The surface that this nanobody covers on a glutaredoxin from Raineyella spans several strands, the loops beside them and the flanking helices. It mixes exposed leucines, valines and an isoleucine with acidic side chains and an arginine-rich helix. Every structure here was computed, and every gain, loss or lack of change is an estimate, not a measurement.

Target sequence: MLGGMTSSKRLAAPDLAVVTIVESEACHVCAEANTVLADLGGEFPLAVERIDARSREGAALLQELRAAMTPLVLLDGAYVSSGRLSRRRLRRLLRARTREAA

Starting nanobody: EVQLVESGGGLVQPGGSLTLSCAASGSISSFYGLAWYRQAPGKKRELVAGIISGRITFYMDSVKGRFTISRDNAKNSVYLQMNSLRAEDTAVYYCTAAEIDLEIDEILRYWGQGTLVTVSS

A model of the two together, with the target as the first chain:
């Protein structure tokens, strides 16, 4: 139940979040991370920027952040994880982001 | 703590150009992602452009081809070049950076005070 007043402003999406994922082909953990991102994209407005780990930009990010494994995930440019992406943790960060924006 | 200060806003005619600047009190090299948001009167704040690691850029659809974001770590600054300005670009423009506080596992976003851009004939 959406409440008695049914205000369209209550349903307005929060600011679009930008998730950056540096990923490799044939990477099982990367595929899992993309499933997490797809699911959370249904809960939060997300723009997902995908970068190949072999590209100049991807390799530089991995080196600068000292990421030992793909996928490397950032939220709004801030480091989230390297390797297996936790759905629970990313959801928590996105909720906190939404409350801050309000 | 990092403080961000925007400048370069002003009144400009449709079709004109402006360059917005954002200076940081701390080193912007400690942030991998920087962005510009804008807020028009009565509207929600919206992402305009972002830059990650100095080269990976993204833009909202309505500004693609007209706006260019860049950063210069040596000058401790991020820029937004705005060309072919339209009335709908009228807004307060905010520079922002973000990091994750690992102690509380929360995103920390830093916002400037904003600089007003008015596009009017």
């Amino acid at each position: 139940m959406l409440g008695g007043m049914t205000s369209s402003k209550r349903l307005a999406a929060p600011d679009l979040a930008v998730v950056t994922i540096v990923e490799s082909e044939a990477c099982h953990v990367c595929a899992e991370a993309n499933t997490v991102l797809a699911d959370l994209g249904g809960e939060f407005p997300l723009a997902v920027e995908r970068i190949d780990a072999r590209s100049r930009e991807g390799a530089a990010l991995l080196q600068e952040l000292r990421a030992a494994m793909t996928p490397l995930v950032l939220l709004d440019g801030a480091y989230v994880s390297s390797g297996r992406l936790s759905r629970r943790r990313l959801r928590r960060l996105l909720r906190a982001r939404t409350r801050e924006a309000a | 703590e990092v403080q961000l200060v925007e400048s370069g806003g002003g009144l400009v005619q449709p079709g004109g150009s402006l360059t917005l600047s954002c200076a940081a009190s701390g080193s912007i090299s400690s942030f991998y992602g920087l962005a510009w948001y804008r807020q028009a009167p009565g509207k929600k704040r919206e992402l305009v452009a972002g830059i990650i690691s100095g080269r990976i850029t993204f833009y909202m659809d309505s500004v693609k081809g007209r706006f260019t974001i860049s950063r210069d770590n040596a000058k401790n600054s991020v820029y937004l070049q705005m060309n072919s300005l339209r009335a709908e670009d009228t807004a307060v423009y905010y520079c922002t950076a973000a990091e994750i506080d690992l102690e509380i596992d929360e995103i920390l976003r830093y916002w400037g005070q904003g600089t007003l851009v008015t596009v009017s004939s």

Residues are numbered sequentially along each chain, without an antibody numbering scheme. In the starting model, the binder's Y32 in CDR1 and I52, S53, I56 and F58 in CDR2 met the target's E57–L65 helical stretch and nearby strands. In CDR3, I100 and I107 covered a nonpolar patch around target L75, A78 and L93, while D105 paired with target R89 and R92, and R109 with target D76. Each trial made substitutions in the reference, the best binder so far, which at first was the starting design.

Trial 1, G33E/L102P/D105E, gave much lower predicted affinity. The binder's G33 and L102 had only grazed the target, whereas D105 had formed salt bridges. The variant could not be placed reliably, so the cause is uncertain, although a glutamate at 33 might be crowded or repelled by target D76.

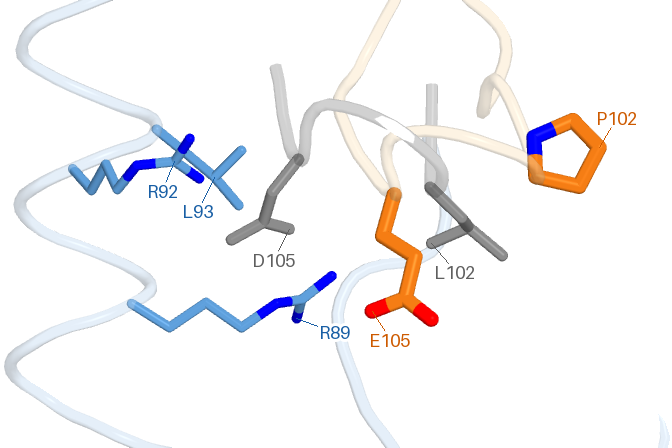
D105E and L102P are overlaid on the reference pose near target R89, R92 and L93, with old side chains gray, new ones orange and target residues blue. Each close-up shows one of several predicted models, with close polar atoms joined by dashes; a bond that most other predictions lack is treated as absent in the text.

Trial 2, Y32E/I56T/E99L, was predicted to destabilize the complex greatly. Binder Y32 had rested on target E64 and L65, and I56 on target I51 and E57, while E99 made little contact. No dependable pose emerged. An acid near target E64 and a smaller, more polar residue at 56 are both plausible liabilities.

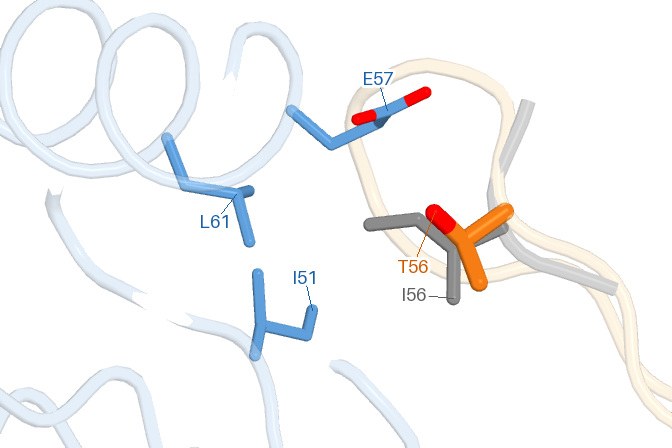
I56T is overlaid on the reference pose beside target I51, E57 and L61.

In trial 3, S53W/I56R/I107M underperformed in silico. Binder W53 still touched target L61 but lacked serine's hydrogen bond to target E64. R56 kept contact with target I51 and added salt bridges to target E49 and E57, and M107 retained isoleucine's partners, target L75 and R97. New charge pairs were thus no guarantee of a better design.

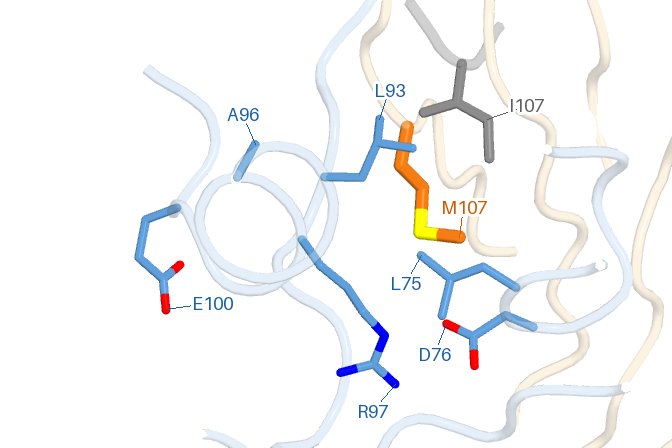
I107M is shown with target L75, A96 and R97.

Predicted affinity was far lower in trial 4, Y32V/S53N/I104A. Binder Y32 and S53 had both hydrogen-bonded to target E64, while I104 had no lasting partner. Disturbing the contacts with that helix may have been costly, but the model was too uncertain to show what replaced them.

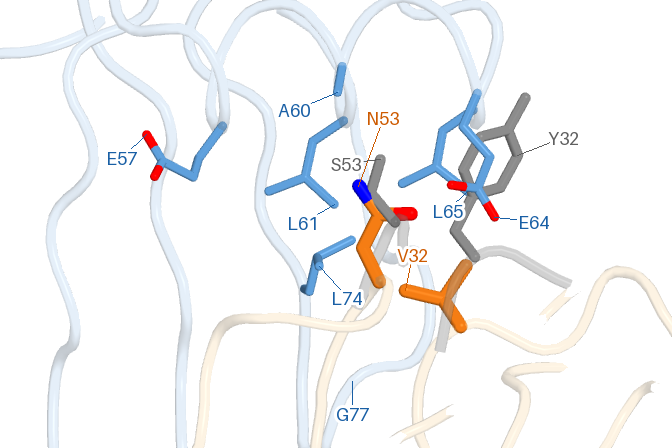
Y32V and S53N are shown near target L61, E64 and L65.

Trial 5, A98G/I100V/E106D, underperformed badly in silico and yielded no trustworthy pose. Of the binder residues replaced, only I100 had been well engaged, against target A78, V80 and L93. Each substitution removes just one carbon, yet valine might underfill that patch, and glycine might loosen the loop.

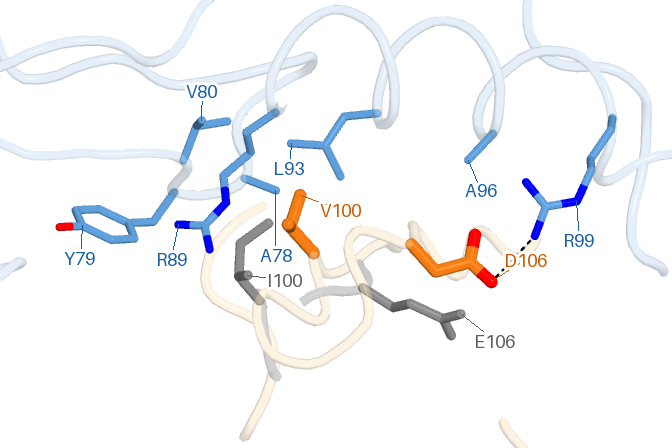
I100V and E106D are shown with target A78, V80, L93 and R99.

Trial 6, Y32R/D105S/R109L, was predicted to destabilize the complex. Binder R32 kept target L65 but lost target E64. S105 touched target R92 and L109 touched target A13, without the former salt bridges. Binder S53 also lost its packing against target L61, and gains elsewhere, including a salt bridge from binder E106 to target R99, apparently did not compensate.

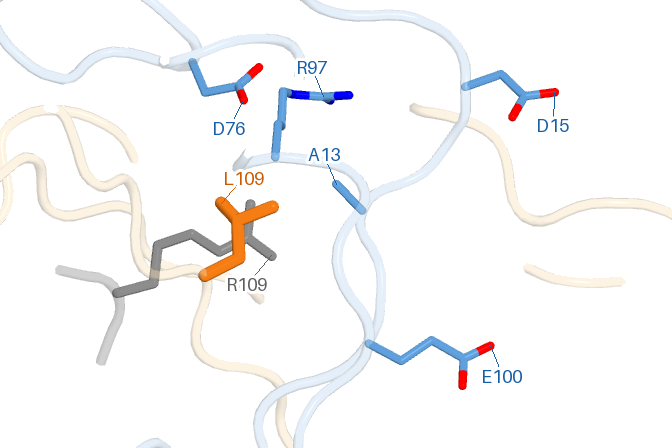
R109L is shown near target A13, D76 and R97.

With Y32I/D105G, trial 7 had much lower predicted affinity. The pair removed the ring that lay on target E64 and L65 and the acid that paired with target R89 and R92. With no reliable placement and both changed together, neither can be singled out.

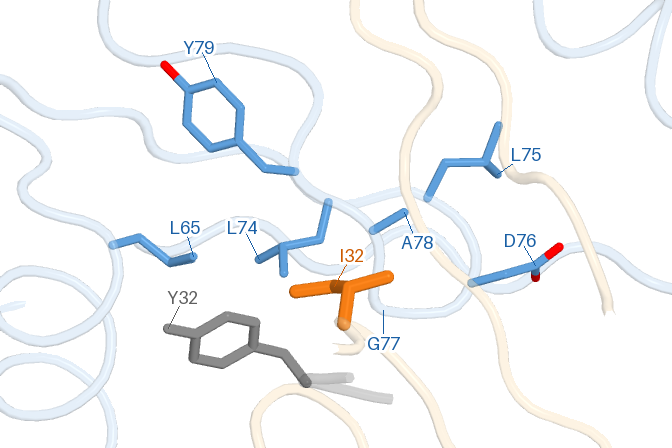
Y32I is overlaid on the reference pose near target L65, L74 and Y79.

Trial 8, A98Y/I104D, was predicted to be strongly destabilizing. Binder A98 had just reached target D76 and A78, and I104 had no persistent contact. Tyrosine may be too large for position 98, though there was no credible pose in which to check this.

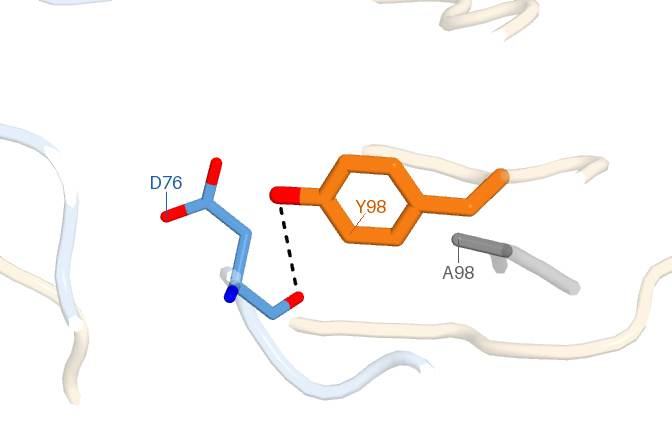
A98Y is shown beside target D76.

In trial 9, I56S/R109M underperformed by a wide margin in silico. The substitutions shortened the side chain lying on target I51 and removed the charge paired with target D76. Either loss could matter, and the new arrangement remained unresolved.

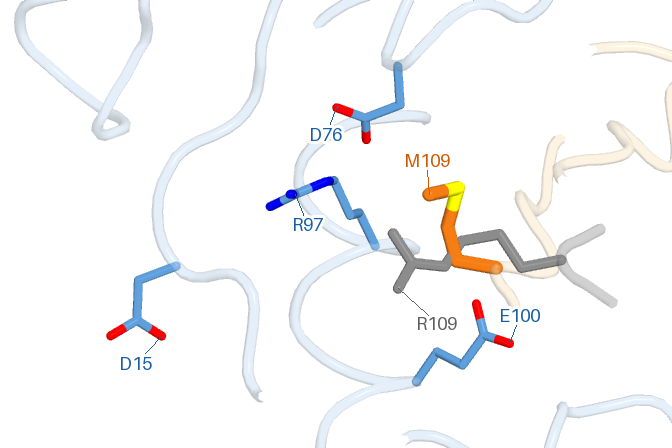
R109M is shown with target D76, R97 and E100.

Trial 10 tested S53K alone, and predicted affinity was much lower. The binder's serine had fitted against target L61 and hydrogen-bonded to target E64. Lysine might seem a natural partner for that glutamate, yet no convincing complex resulted, suggesting that a long, charged side chain fits poorly here.

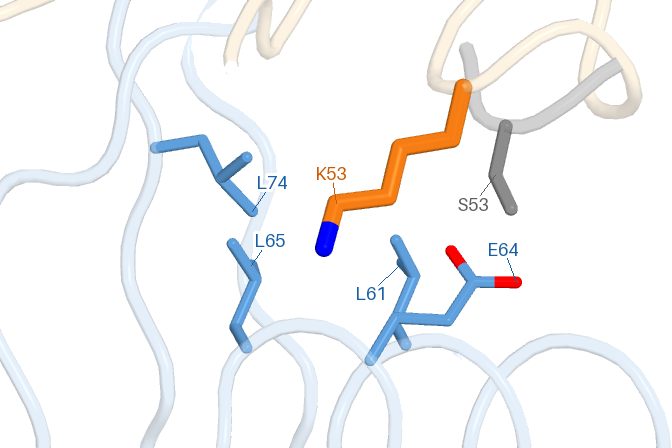
S53K is overlaid on the reference pose beside target L61, E64 and L65.

Trial 11, I52P/L102I/L108F, underperformed in silico. Binder I52 had lain against target T20 and L61, while both leucines were marginal contacts. Proline at 52 may have distorted CDR2, but the variant's position was too uncertain to tell.

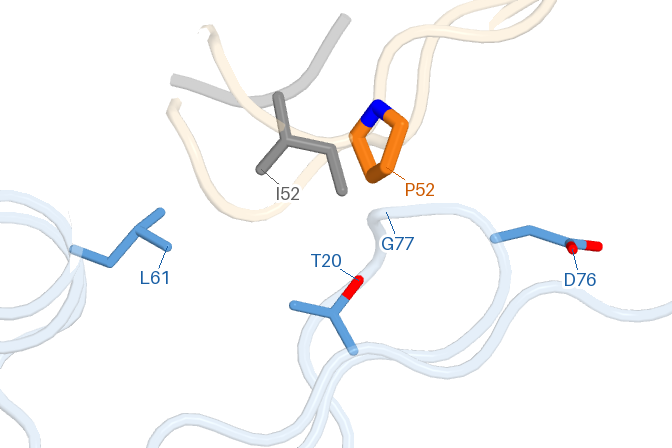
I52P is shown near target T20, L61 and G77.

Trial 12, S53P/F58Y/A98V, gave higher predicted affinity and became the reference. Binder P53 gave up serine's hydrogen bond but nestled against target L61, E64 and L65. Y58 kept the contact with target V18, and V98 remained peripheral. The pose shifted, bringing binder S30 onto target E64 and F31 onto target L65, which Y32 no longer covered. Proline's compact, nonpolar ring may suit this helix face, although its effect was not isolated.

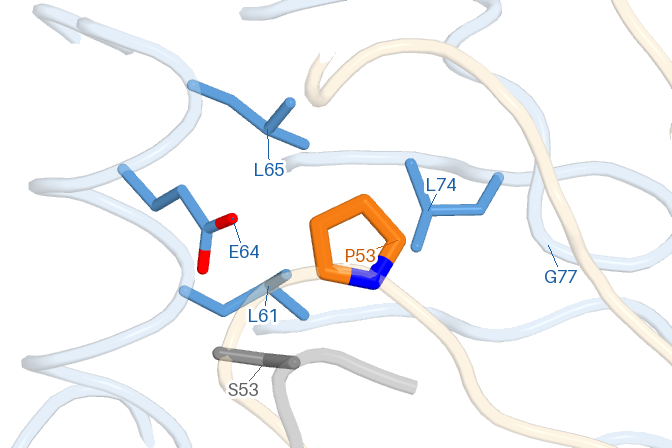
S53P is shown with target L61, E64 and L65.

Trial 13, Y58T/E99R/D105F, left predicted affinity essentially unchanged and was not kept. Binder T58 lost target V18, R99 stayed marginal, and F105 exchanged the salt bridges for packing against target R89 and L93. New framework contacts, from binder R45 and Y94 to target L11, may have offset the losses.

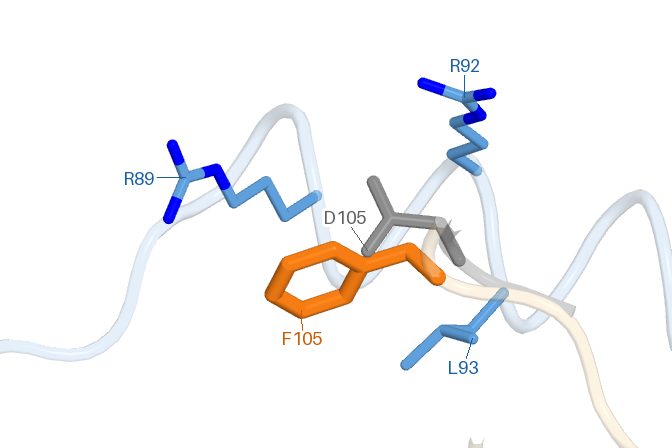
D105F is shown beside target R89, R92 and L93.

In trial 14, I52L/G54V/L108Y was predicted to stabilize the complex, and all three substitutions were carried forward. Binder G54 had offered a backbone hydrogen bond to target E64, whereas valine lay across target A60, L61 and E64. L52 kept target T20 and G77 but lost target L74, and Y108 only brushed target E100. Fuller coverage of the helix is a plausible explanation, though CDR1 and CDR3 contacts also rearranged.

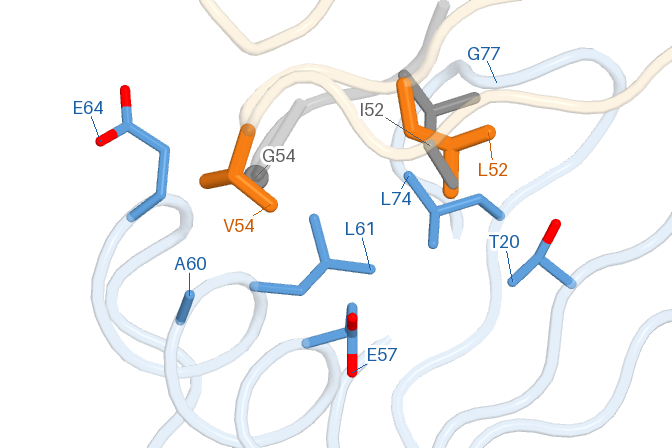
I52L and G54V are shown with target T20, A60, L61, E64 and G77.

Trial 15, S30L/G33L/R109K, greatly underperformed this new reference in silico, with no settled pose. Binder S30 had touched target E64, and R109 had paired with target D76. Lysine preserves that charge but not arginine's shape. As in trial 1, a side chain at binder position 33 may have crowded the target's D76–G77 loop.

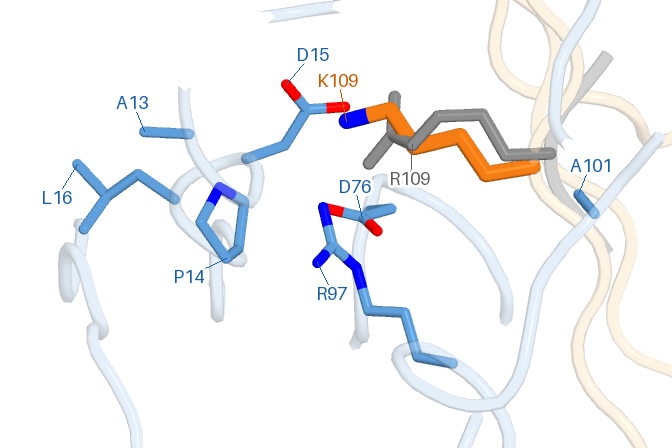
R109K is shown near target P14, D76 and R97.

Predicted affinity was far lower for trial 16, I100D/D105Y/Y110F. Binder I100 had sat among target L75, A78 and L93, D105 had paired with the target's arginines, and Y110 had touched target S8. The variant could not be positioned with confidence, but burying aspartate in a nonpolar patch would probably be costly.

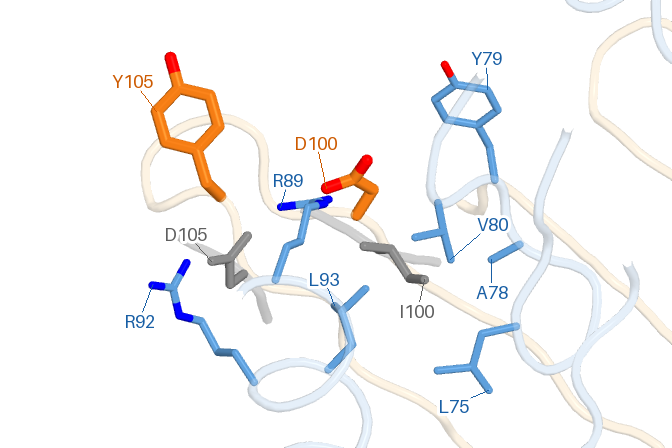
I100D and D105Y are shown with target L75, A78, R89, R92 and L93.

Trial 17, L52Y/E106R, was predicted to destabilize the complex severely. Binder Y52 gained a hydrogen bond to target T20 and contacts with target L61 and L74, but I56 lost target I51. R106 gave up glutamate's salt bridge to target R99. Reversing a charge beside an arginine-rich helix, or displacing I56, may have outweighed the gains.

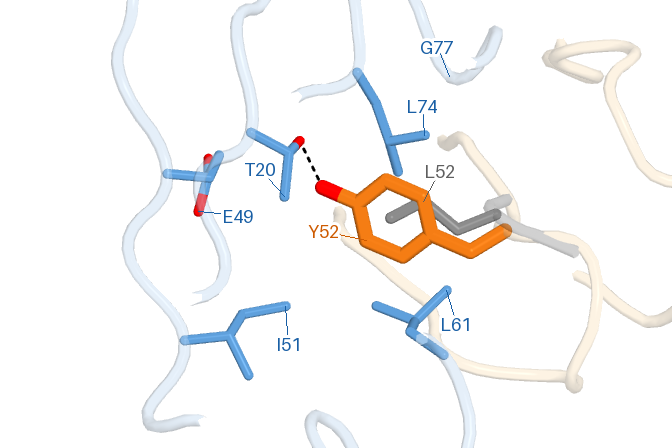
L52Y is shown with target T20, I51, L61 and L74.

Trial 18, S29N/R55N, outperformed the reference in silico and replaced it. Neither binder position had a stable target contact before or after. Elsewhere, binder S30 regained a hydrogen bond to target E64, L102 formed a backbone hydrogen bond with target R89, and R109 left target P14. The contacts offer no direct explanation.

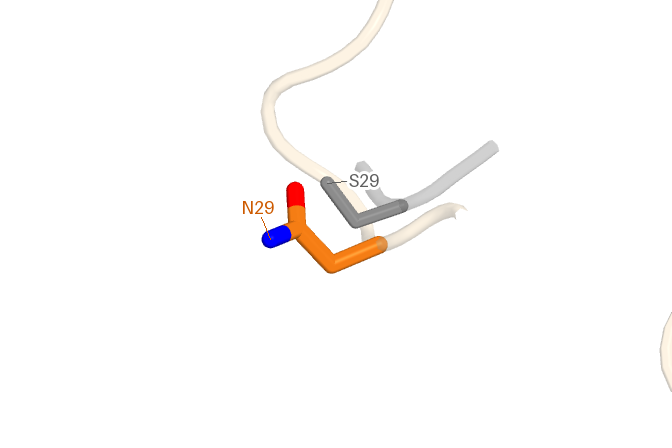
S29N is shown with no target residue close enough to draw.

In trial 19, F31G alone gave higher predicted affinity and was retained. The binder's phenylalanine had rested on target L65 and Y79, whereas glycine scarcely reached target A78, and the hydrogen bond from binder S30 to target E64 disappeared. These losses do not explain the gain, though glycine may have relieved strain in CDR1.

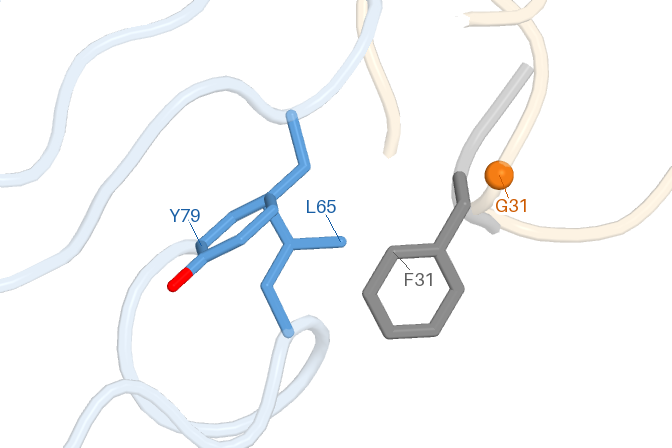
F31G is shown beside target L65 and Y79.

The best design overall carried S29N/F31G/I52L/S53P/G54V/R55N/F58Y/A98V/L108Y, and its predicted affinity was much higher than that of the starting nanobody, with a confidently modelled interface.

Final sequence: EVQLVESGGGLVQPGGSLTLSCAASGSINSGYGLAWYRQAPGKKRELVAGILPVNITYYMDSVKGRFTISRDNAKNSVYLQMNSLRAEDTAVYYCTAVEIDLEIDEIYRYWGQGTLVTVSS

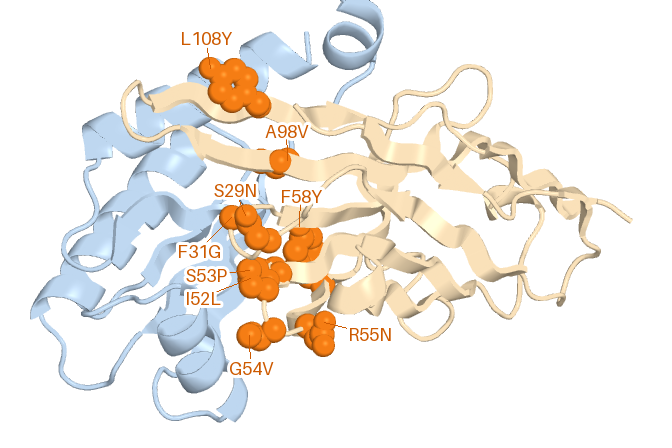
The final complex is shown with the target pale blue, the binder pale orange and the side chains that differ from the start as orange spheres.

Against this target, the predictions favor two areas of nonpolar packing edged by complementary charges. In CDR2, they favor compact P53 and V54 on the helix around target L61, aliphatic residues at 52 and 56 against target T20 and I51, and an aromatic ring at 58 over target V18. In CDR3, hydrophobic I100, L102 and I107 cover the region around target L75, V80 and L93. Around these, acids at binder positions 105 and 106 meet target R89, R92 and R99, and binder R109 meets target D76, although phenylalanine at 105 was tolerated in one combination.

The clearest preferences, from single substitutions, are for glycine over phenylalanine at binder position 31 and against lysine at 53. More tentatively, because the changes came in groups, the predictions argue against replacing the binder's Y32 or G33, placing a large ring at 52 or 98, making 56 polar, shortening or charging 100, and putting a positive charge at 106.